# An antibody Fv against a bacterial anti-anti-sigma factor

The Fv covers a surface of the anti-anti-sigma factor made of helices and their adjoining loops, where hydrophobic side chains lie among serines, asparagines and glutamates.

Target: MSEVFKVTSRQAGKFIVIAVEGYINNLAGEKVLDEFNRRTAEGYRHFVLNLEKTQLVNSIGVSILIEMIEKTQEFNGSLAFCSLLPIIAKTFKIMGLTQYARVYETEAEAIAG

Starting design: VH: QVQLQESGPGLVKPSETLSLTCTVSGSSSSSYQDHWVRQPPGKGLEGLGVIVGKILKNYNSALMSRVTISKDNSKSQVSLKMSSLTAADTAVYYCARLETRRYEVVWGQGTTVTVSS VL: DIQMTQSPSSLSASLGDRVTISCSASQGIVDDLNWYQQKPDGTVKLLIYYASSLSSGVPSRFSGSGSGTDYTLTISSLQPEDIATYYCQQDFLVLMTFGGGTKLEIK

The two are predicted to dock like this:
């Protein structure tokens, strides 16, 4: 069911924008984490996850996103989310993730800071 | 290989605060969730709360006013505190770790807590 | 919190029987459903994750199925060591919530 997903990233100023399509579970979450780790190895420290095409996230996906947030705090960088579908925004709120990362309505707002 | 062991008092009095510790041995190579779960005598398993990584905590809504979970990574320990105990809190208390990469859940052996005058 | 309803609460079956246990969630959980076995000594072990994936070391007579809110654990040919209580648990939200359990006995 959630076998189809896509992870891409691009630079936008000091930020790396990681775009995720599909369902973030353990398989998809590992690929998102791999892309994050690749970019941190290239020296980037500021991240925005654009989730406009992310339809679902489960507890395992949240665990991996928390790992990324904690890593950015360790190297004094940042991680924010943008463009959440209503179901994703509700899920993040229920699980408490919004207490630990900023959520922006648009990607433009997320990278303006 | 991760192993978990619960420890704490076996007998506590009503109205007191329960403090339990879960000691984690071995190492995790992936993201993980640390859970506390209890089982009253003759009843089913009941999740009490979870701590994800170091920061994200979530609690059973029926118990959230009385339950706190914390973590001390320097001691590899996850703690449960539960205040205002009653006889209904008598149970076996388990800790469990869910590791995300291989999807493994490792349980402790459980520790029995009796709440009695 | 997501409520899990499990049936039956107890079950008696003969060796070799096919056994099914049902679990339903108060909302859709997108196959994020685990099954656990608790032996009489209290030991808890993961059998099935993601509704249908066998955990390491679990015999192939165990299988899971279902989608949305309704899920099933099946034991294709009951063995003596399968005497246990079985629990479903949702893994869609971070807080574990369990079904009420199904106590399986051999008659």
């Amino acid at each position: 069911m959630s076998e189809v997903f896509k992870v891409t990233s691009r630079q936008a100023g000091k930020f790396i924008v990681i775009a995720v399509e599909g369902y973030i579970n353990n398989l998809a979450g590992e690929k998102v984490l791999d892309e994050f780790n690749r970019r941190t190895a290239e020296g980037y420290r500021h991240f925005v996850l654009n989730l406009e095409k992310t339809q679902l996230v489960n507890s395992i996906g949240v665990s991996i996103l928390i790992e990324m947030i904690e890593k950015t705090q360790e190297f004094n960088g940042s991680l924010a989310f943008c463009s959440l579908l209503p179901i994703i925004a509700k899920t993040f709120k229920i699980m408490g993730l919004t207490q630990y990362a900023r959520v922006y309505e648009t990607e433009a707002e997320a990278i303006a800071g | 290989q991760v192993q978990l062991q619960e420890s704490g008092p076996g007998l506590v009095k009503p109205s007191e605060t329960l403090s339990l510790t879960c000691t984690v041995s071995g190492s995790s190579s992936s993201s993980y969730q640390d859970h506390w779960v209890r089982q009253p005598p003759g009843k089913g398993l009941e999740g009490l709360g979870v701590i994800v990584g170091k920061i994200l905590k979530n609690y059973n809504s029926a118990l959230m006013s009385r339950v706190t979970i914390s973590k001390d990574n320097s001691k590899s320990q996850v703690s449960l505190k539960m205040s205002s105990l009653t006889a209904a809190d008598t149970a076996v208390y388990y800790c469990a770790r869910l590791e995300t990469r291989r999807y493994e859940v490792v349980w402790g052996q459980g520790t029995t807590v009796t709440v009695s005058s | 919190d997501i409520q899990m309803t499990q049936s039956p609460s107890s079950l008696s079956a003969s060796l070799g029987d096919r056994v099914t246990i049902s679990c339903s969630a108060s909302q859709g959980i997108v196959d994020d459903l685990n099954w656990y076995q608790q032996k009489p000594d209290g030991t808890v072990k993961l059998l099935i994750y993601y509704a249908s994936s066998l955990s390491s070391g679990v015999p192939s007579r165990f299988s899971g199925s279902g989608s949305g809110t309704d899920y099933t654990l099946t034991i294709s040919s009951l063995q003596p060591e399968d005497i246990a209580t079985y629990y479903c648990q949702q893994d869609f939200l971070v807080l574990m919530t369990f079904g009420g359990g199904t106590k399986l006995e051999i008659k």

All structures and binding changes here come from computational prediction, and none is measured. Binder residues carry a VH or VL label, and unlabelled residues belong to the target. Numbering is sequential along each chain and follows no antibody scheme. Each variant is built on the working design, the best one so far.

## Variant 1

Basically, VH Gly53→Lys with VL Leu93→Gly pushes predicted binding downward. The lysine in CDR-H2 forms a salt bridge with Glu70, which the glycine hardly reaches, but neighbouring VH Lys54 loses its hold on that glutamate. In CDR-L3, VL Gly93 trades the leucine's packing against Ile94 and Met95 for a backbone hydrogen bond to Ser59. The new polar contacts apparently fail to repay the losses, and the starting design stays.

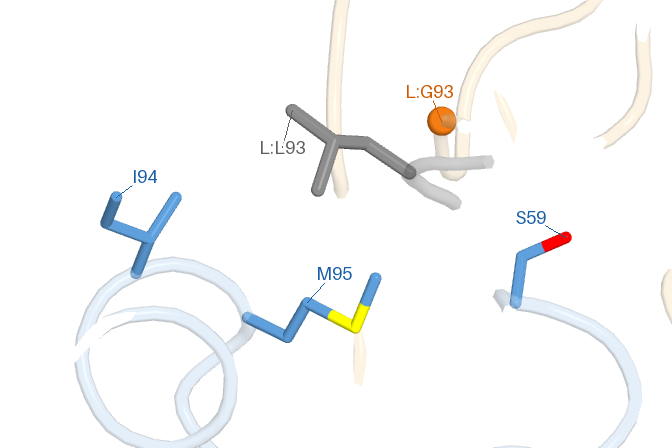
VL Leu93→Gly beside Ser59, Ile94 and Met95, with the old side chain in gray, the new residue in orange and the target in blue. Each close-up shows one of several predicted models, with close polar atoms joined by dashes; the text counts only contacts that most of the models share.

## Variant 2

The predicted effect of VH Gly53→Pro and VH Ile55→Val on binding is strongly negative. In the working design, VH Ile55 rests against Ile66, Glu70 and Tyr100, with backbone hydrogen bonds to Glu70 and Tyr100. The variant cannot be placed reliably, so contacts offer no explanation. Proline may deny CDR-H2 a shape that glycine allows.

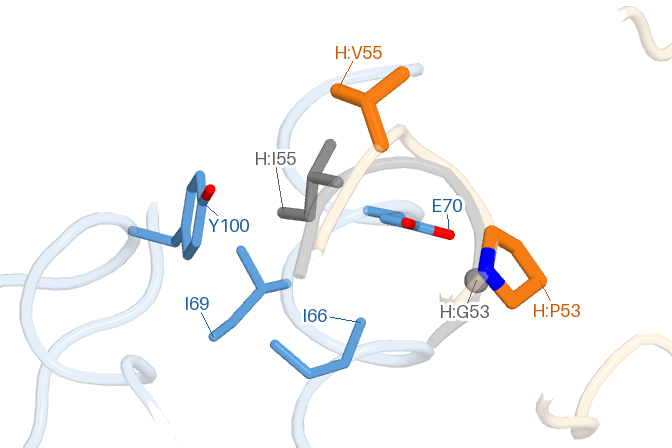
VH Gly53→Pro and VH Ile55→Val, laid onto the earlier pose near Ile66, Glu70 and Tyr100.

## Variant 3

In the presence of VH Thr100→Val and VH Tyr103→His, predicted binding appears enhanced. Both original CDR-H3 residues lean on Ile60. The valine lies against Ser63 and Ile64, and the histidine against Asn26. Replacing threonine's hydroxyl with a methyl plausibly suits the nonpolar Ile64, though neither mutation is tested alone. Both enter the working design.

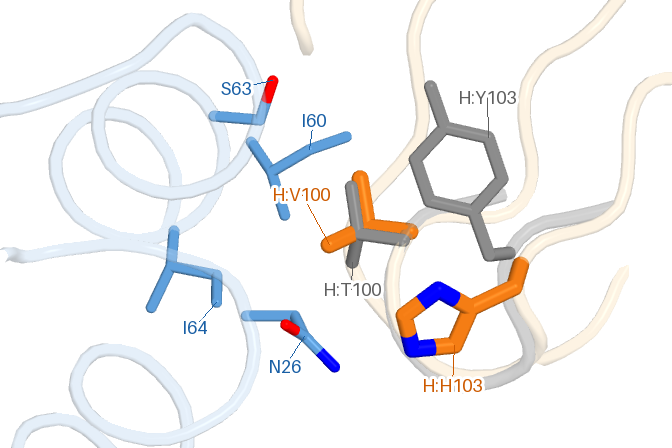
VH Thr100→Val and VH Tyr103→His with Asn26, Ile60, Ser63 and Ile64.

## Variant 4

With VH Leu56→Ser and VL Tyr50→Trp in place, the target is predicted to be engaged worse than by the working design. The serine in CDR-H2 keeps contact with Ile66 and hydrogen-bonds to the Met95 backbone, but gives up Leu97. The tryptophan in CDR-L2 still covers Asn26, without tyrosine's hydrogen bond to it. Either loss could explain the decline.

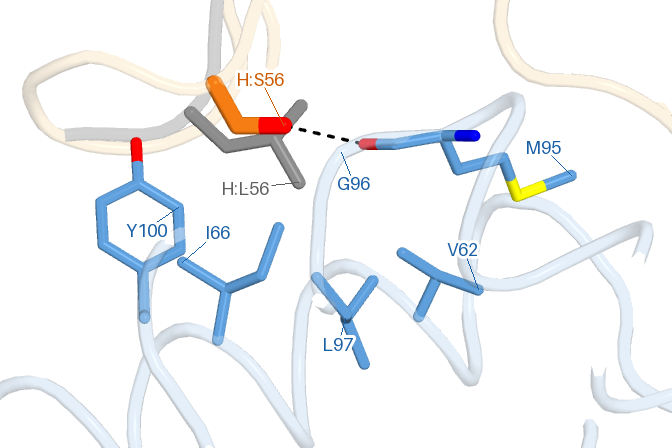
VH Leu56→Ser among Ile66, Met95, Leu97 and their neighbours.

## Variant 5

Basically, VL Asp91→Glu with VL Phe92→Leu pushes modelled binding upward. The glutamate gives up aspartate's side-chain hydrogen bond to Ser59 and lays its longer chain against Ile60. The leucine keeps phenylalanine's contact with Asn58 and adds Leu56. Both CDR-L3 positions still bond to Ser59 through their backbones, so the gain may come from extra packing around that anchor. Both mutations are carried forward.

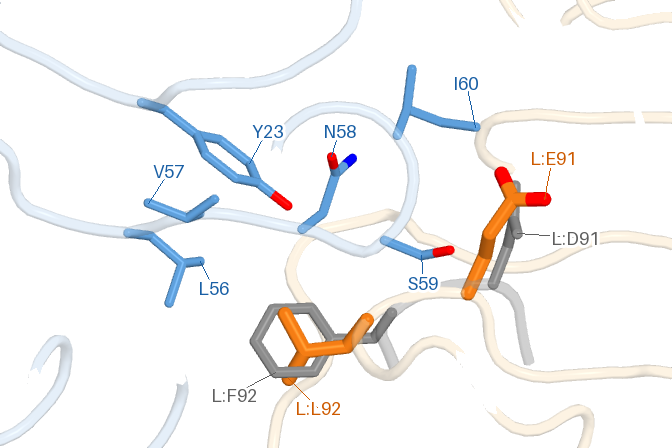
VL Asp91→Glu and VL Phe92→Leu along Leu56, Asn58, Ser59 and Ile60.

## Variant 6

The effect of VH Val52→Asp and VH Ile55→Asp on computed binding is sharply negative. Both original side chains cover Ile66, with the valine also on Ser63 and the isoleucine on Glu70 and Tyr100. No dependable pose emerges for the variant. Carboxylates would probably be costly to bury here and repelled by Glu70.

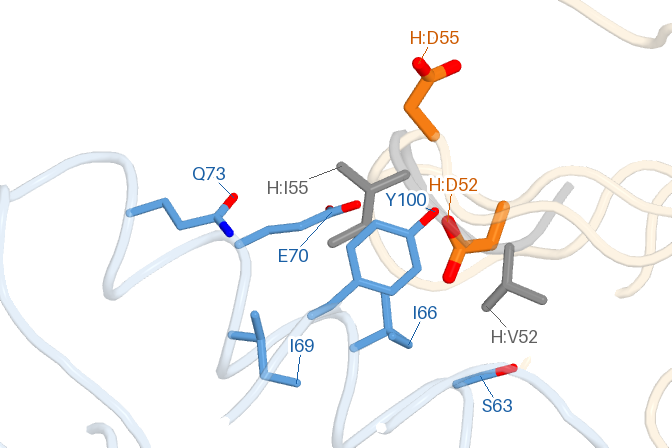
VH Val52→Asp and VH Ile55→Asp, laid onto the earlier pose near Ser63, Ile66, Glu70 and Tyr100.

## Variant 7

In the presence of VH Leu56→Met and VL Glu91→Gln, modelled binding appears diminished. Methionine keeps Ile66 and Leu97 and also reaches Val62, Met95, Gly96 and Tyr100, while glutamine meets Ser59 and Ile60 much as glutamate does. Elsewhere, VH His103 loses Ile60, VL Leu92 loses Leu56 and VL Val94 loses Val62. These scattered losses may outweigh methionine's wider reach.

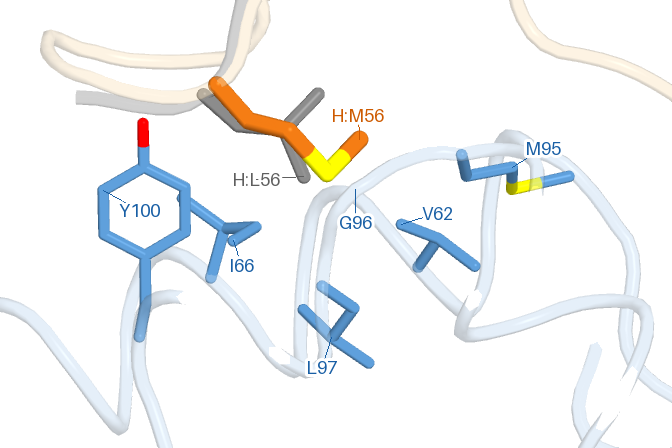
VH Leu56→Met among Val62, Ile66, Met95, Gly96, Leu97 and Tyr100.

## Variant 8

With VH Leu56→Phe and VL Leu92→Ala in place, the target is expected to be engaged far worse than by the working design. The phenylalanine keeps Ile66 but exchanges Leu97 for Tyr100. The alanine makes no lasting contact, losing Leu56, Asn58 and the backbone bond to Ser59. VH Gln33 also loses its bond to the Ser59 backbone, which suggests that both chains loosen around this serine.

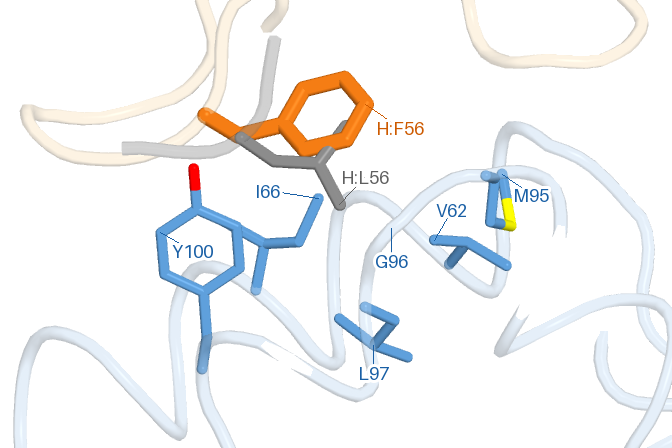
VH Leu56→Phe near Ile66, Leu97 and Tyr100.

## Variant 9

Basically, VH Val52→Thr with VH Leu56→Phe pushes predicted binding steeply downward. This time the ring adds Val62, Met95 and Tyr100 to leucine's contacts. The threonine, however, only grazes Ser63 and Ile66, where valine packs, and VH Ile55 stops packing against Glu70. A hydroxyl beside Ile66, a bulky ring, or both may unseat CDR-H2.

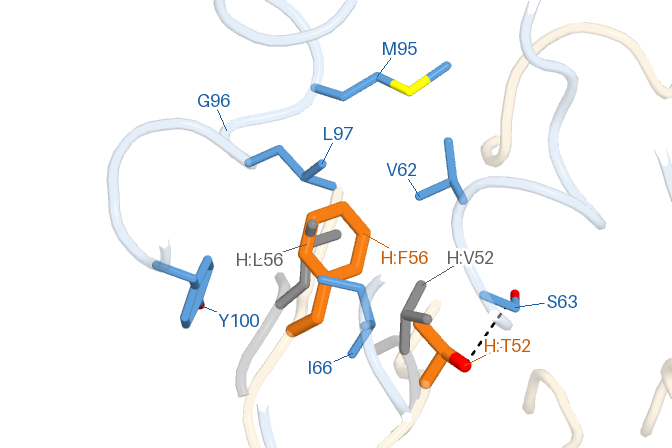
VH Val52→Thr and VH Leu56→Phe with Ser63, Ile66, Met95, Leu97 and Tyr100.

## Variant 10

The predicted effect of VH Asn58→Ser and VL Leu93→Thr on binding is roughly neutral. The serine in CDR-H2 loses asparagine's hydrogen bond to the Ile94 backbone, and the threonine merely brushes Met95, where leucine packs. Neither contact seems essential. The working design is unchanged.

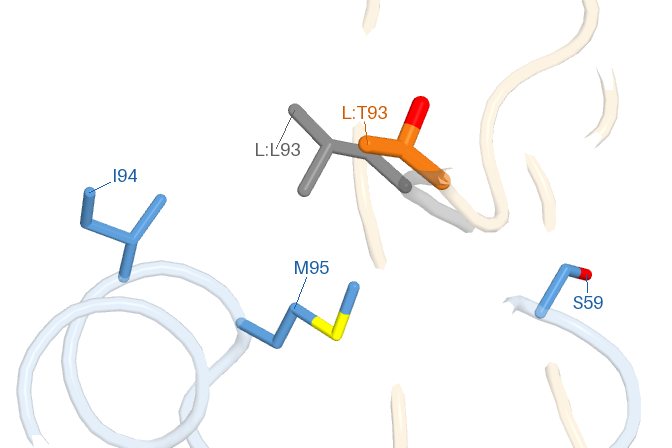
VL Leu93→Thr beside Ser59, Ile94 and Met95.

## Variant 11

In the presence of VL Leu92→Asp and VL Leu93→Ile, computed binding appears greatly diminished. The isoleucine keeps Met95 and adds Ile94, but the aspartate lets go of Leu56, Asn58 and Ser59. CDR-H2 also loses contacts with Glu70, Glu74 and Leu97. The resemblance to alanine in variant 8 suggests that VL position 92 needs a sizeable hydrophobic side chain to seat its backbone.

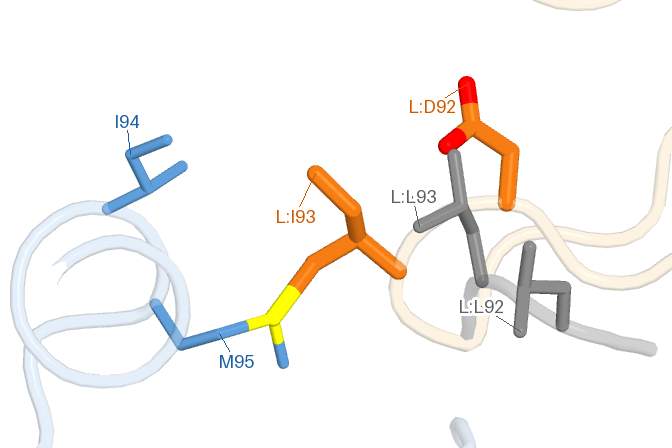
VL Leu92→Asp and VL Leu93→Ile near Ile94 and Met95, with the old binder laid onto the new pose.

## Variant 12

With VH Ile55→Ser and VH Leu56→Val in place, the target is predicted to be engaged about as well as by the working design. The serine sheds isoleucine's packing and its bond to Glu70, but hydrogen-bonds to Tyr100 through both backbone and side chain. The valine keeps Ile66 and swaps Leu97 for Tyr100. The new contacts with Tyr100 may offset the losses. Neither mutation is kept.

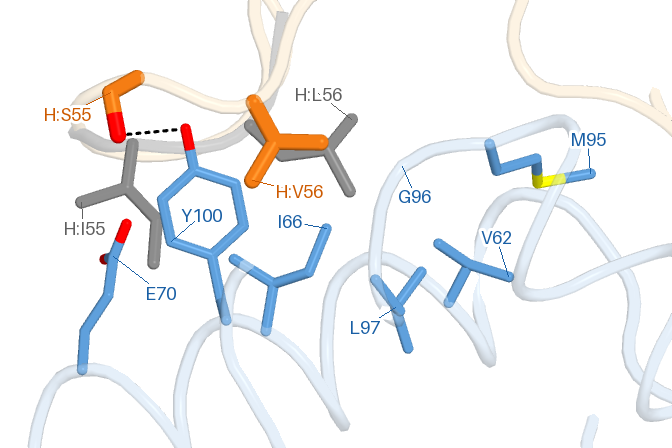
VH Ile55→Ser and VH Leu56→Val with Ile66, Glu70, Leu97 and Tyr100.

## Variant 13

Basically, VH Lys54→Asn with VL Asp32→Ser pushes computed binding upward. The asparagine gives up lysine's salt bridge to Glu74 and adds a side-chain hydrogen bond to Glu70, keeping the packing and backbone bond there. In CDR-L1, the serine retains aspartate's hydrogen bond to Asn58 but not the one to Tyr23. Neutral side chains may cost less to strip of water, although the pair's contributions cannot be separated. Both join the working design.

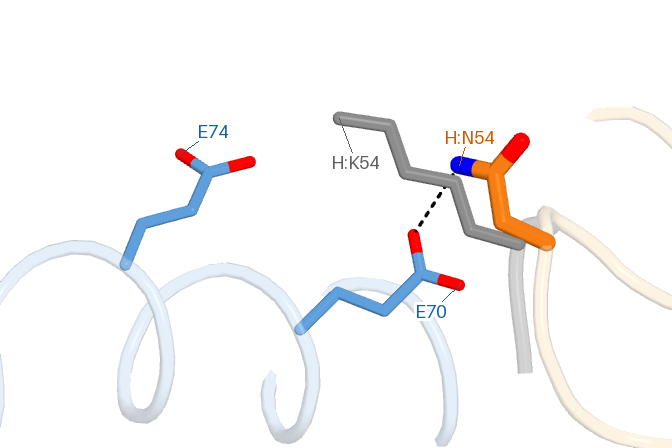
VH Lys54→Asn with Glu70 and Glu74.

## Variant 14

The effect of VH Lys57→Pro and VL Glu91→Gly on modelled binding is about neutral. VH position 57, in CDR-H2, only skims Met95 with either residue. The glycine loses the packing against Ile60 yet keeps the backbone bond to Ser59, suggesting that the backbone matters more than the side chain here. The working design stays as it is.

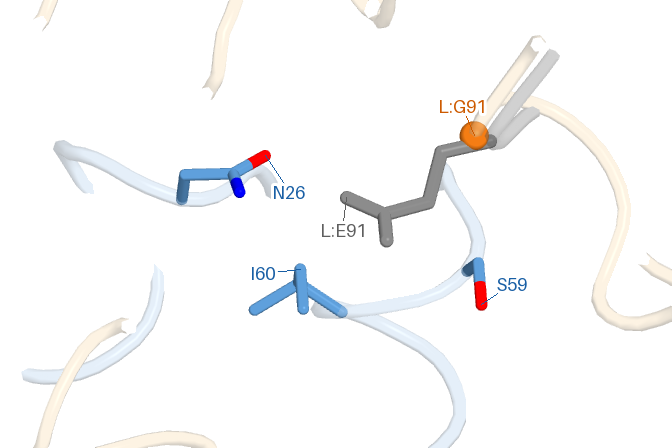
VL Glu91→Gly beside Asn26, Ser59 and Ile60.

## Variant 15

In the presence of VL Ser32→Arg and VL Leu93→Gly, predicted binding appears severely diminished. Arginine replaces serine's hydrogen bond to Asn58 with packing there and a bond to the Val57 backbone, while nearby VL Val30 loses Tyr23 and Leu56. VL position 93 makes little contact before or after. The long arginine may displace CDR-L1, or the glycine may slacken CDR-L3. Neither is retained.

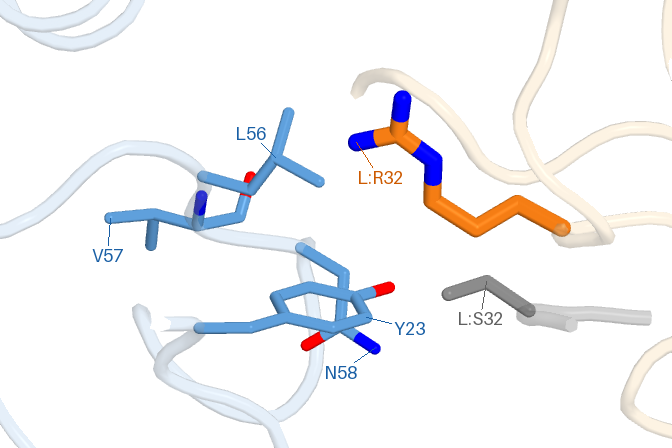
VL Ser32→Arg with Tyr23, Leu56, Val57 and Asn58.

## The final design

The best design is variant 13: VH: QVQLQESGPGLVKPSETLSLTCTVSGSSSSSYQDHWVRQPPGKGLEGLGVIVGNILKNYNSALMSRVTISKDNSKSQVSLKMSSLTAADTAVYYCARLEVRRHEVVWGQGTTVTVSS VL: DIQMTQSPSSLSASLGDRVTISCSASQGIVDSLNWYQQKPDGTVKLLIYYASSLSSGVPSRFSGSGSGTDYTLTISSLQPEDIATYYCQQELLVLMTFGGGTKLEIK

It carries VH Lys54→Asn, VH Thr100→Val, VH Tyr103→His, VL Asp32→Ser, VL Asp91→Glu and VL Phe92→Leu. Its predicted binding is far better than the starting design's, and its interface is modelled with confidence.

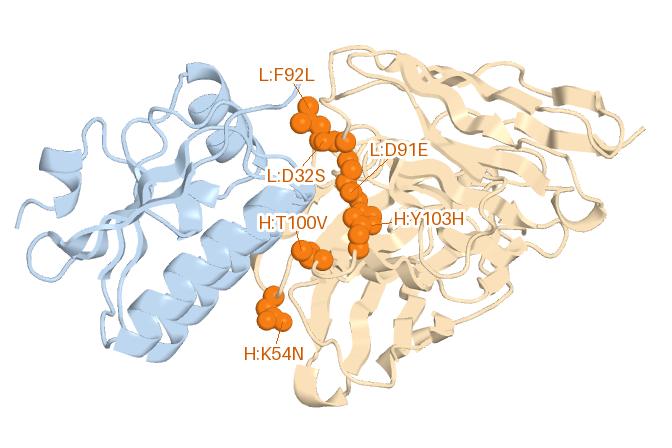
The final complex, with the target in pale blue, the binder in pale orange and the side chains that differ from the start as orange spheres.

## What this target wants

The predictions favor hydrogen bonds to Ser59 from VH Gln33 and the backbones of VL positions 91 and 92, surrounded by nonpolar packing. Leucine at VL position 92 covers Leu56 and Asn58, while VH Leu98, VH Val100 and VH His103 cover Ile60, with the valine also on Ile64.

Around Ile66, they favor moderately sized aliphatic residues: valine at VH position 52 and leucine at VH position 56, where valine is tolerated alongside VH Ser55. At the polar contacts, they favor compact, neutral hydrogen-bonding groups, with VH Asn54 facing Glu70 and VL Ser32 facing Asn58. VH positions 57 and 58 and VL positions 91 and 93 accept some substitutions.

Because the mutations come in pairs, what to avoid is an inference. The predictions disfavor variants with polar residues at VH position 52, replacements for VH Gly53, phenylalanine or methionine at VH position 56, alanine or aspartate at VL position 92, glycine at VL position 93, or arginine at VL position 32. A side chain that touches more of the target brings no assured gain when contacts elsewhere fall away.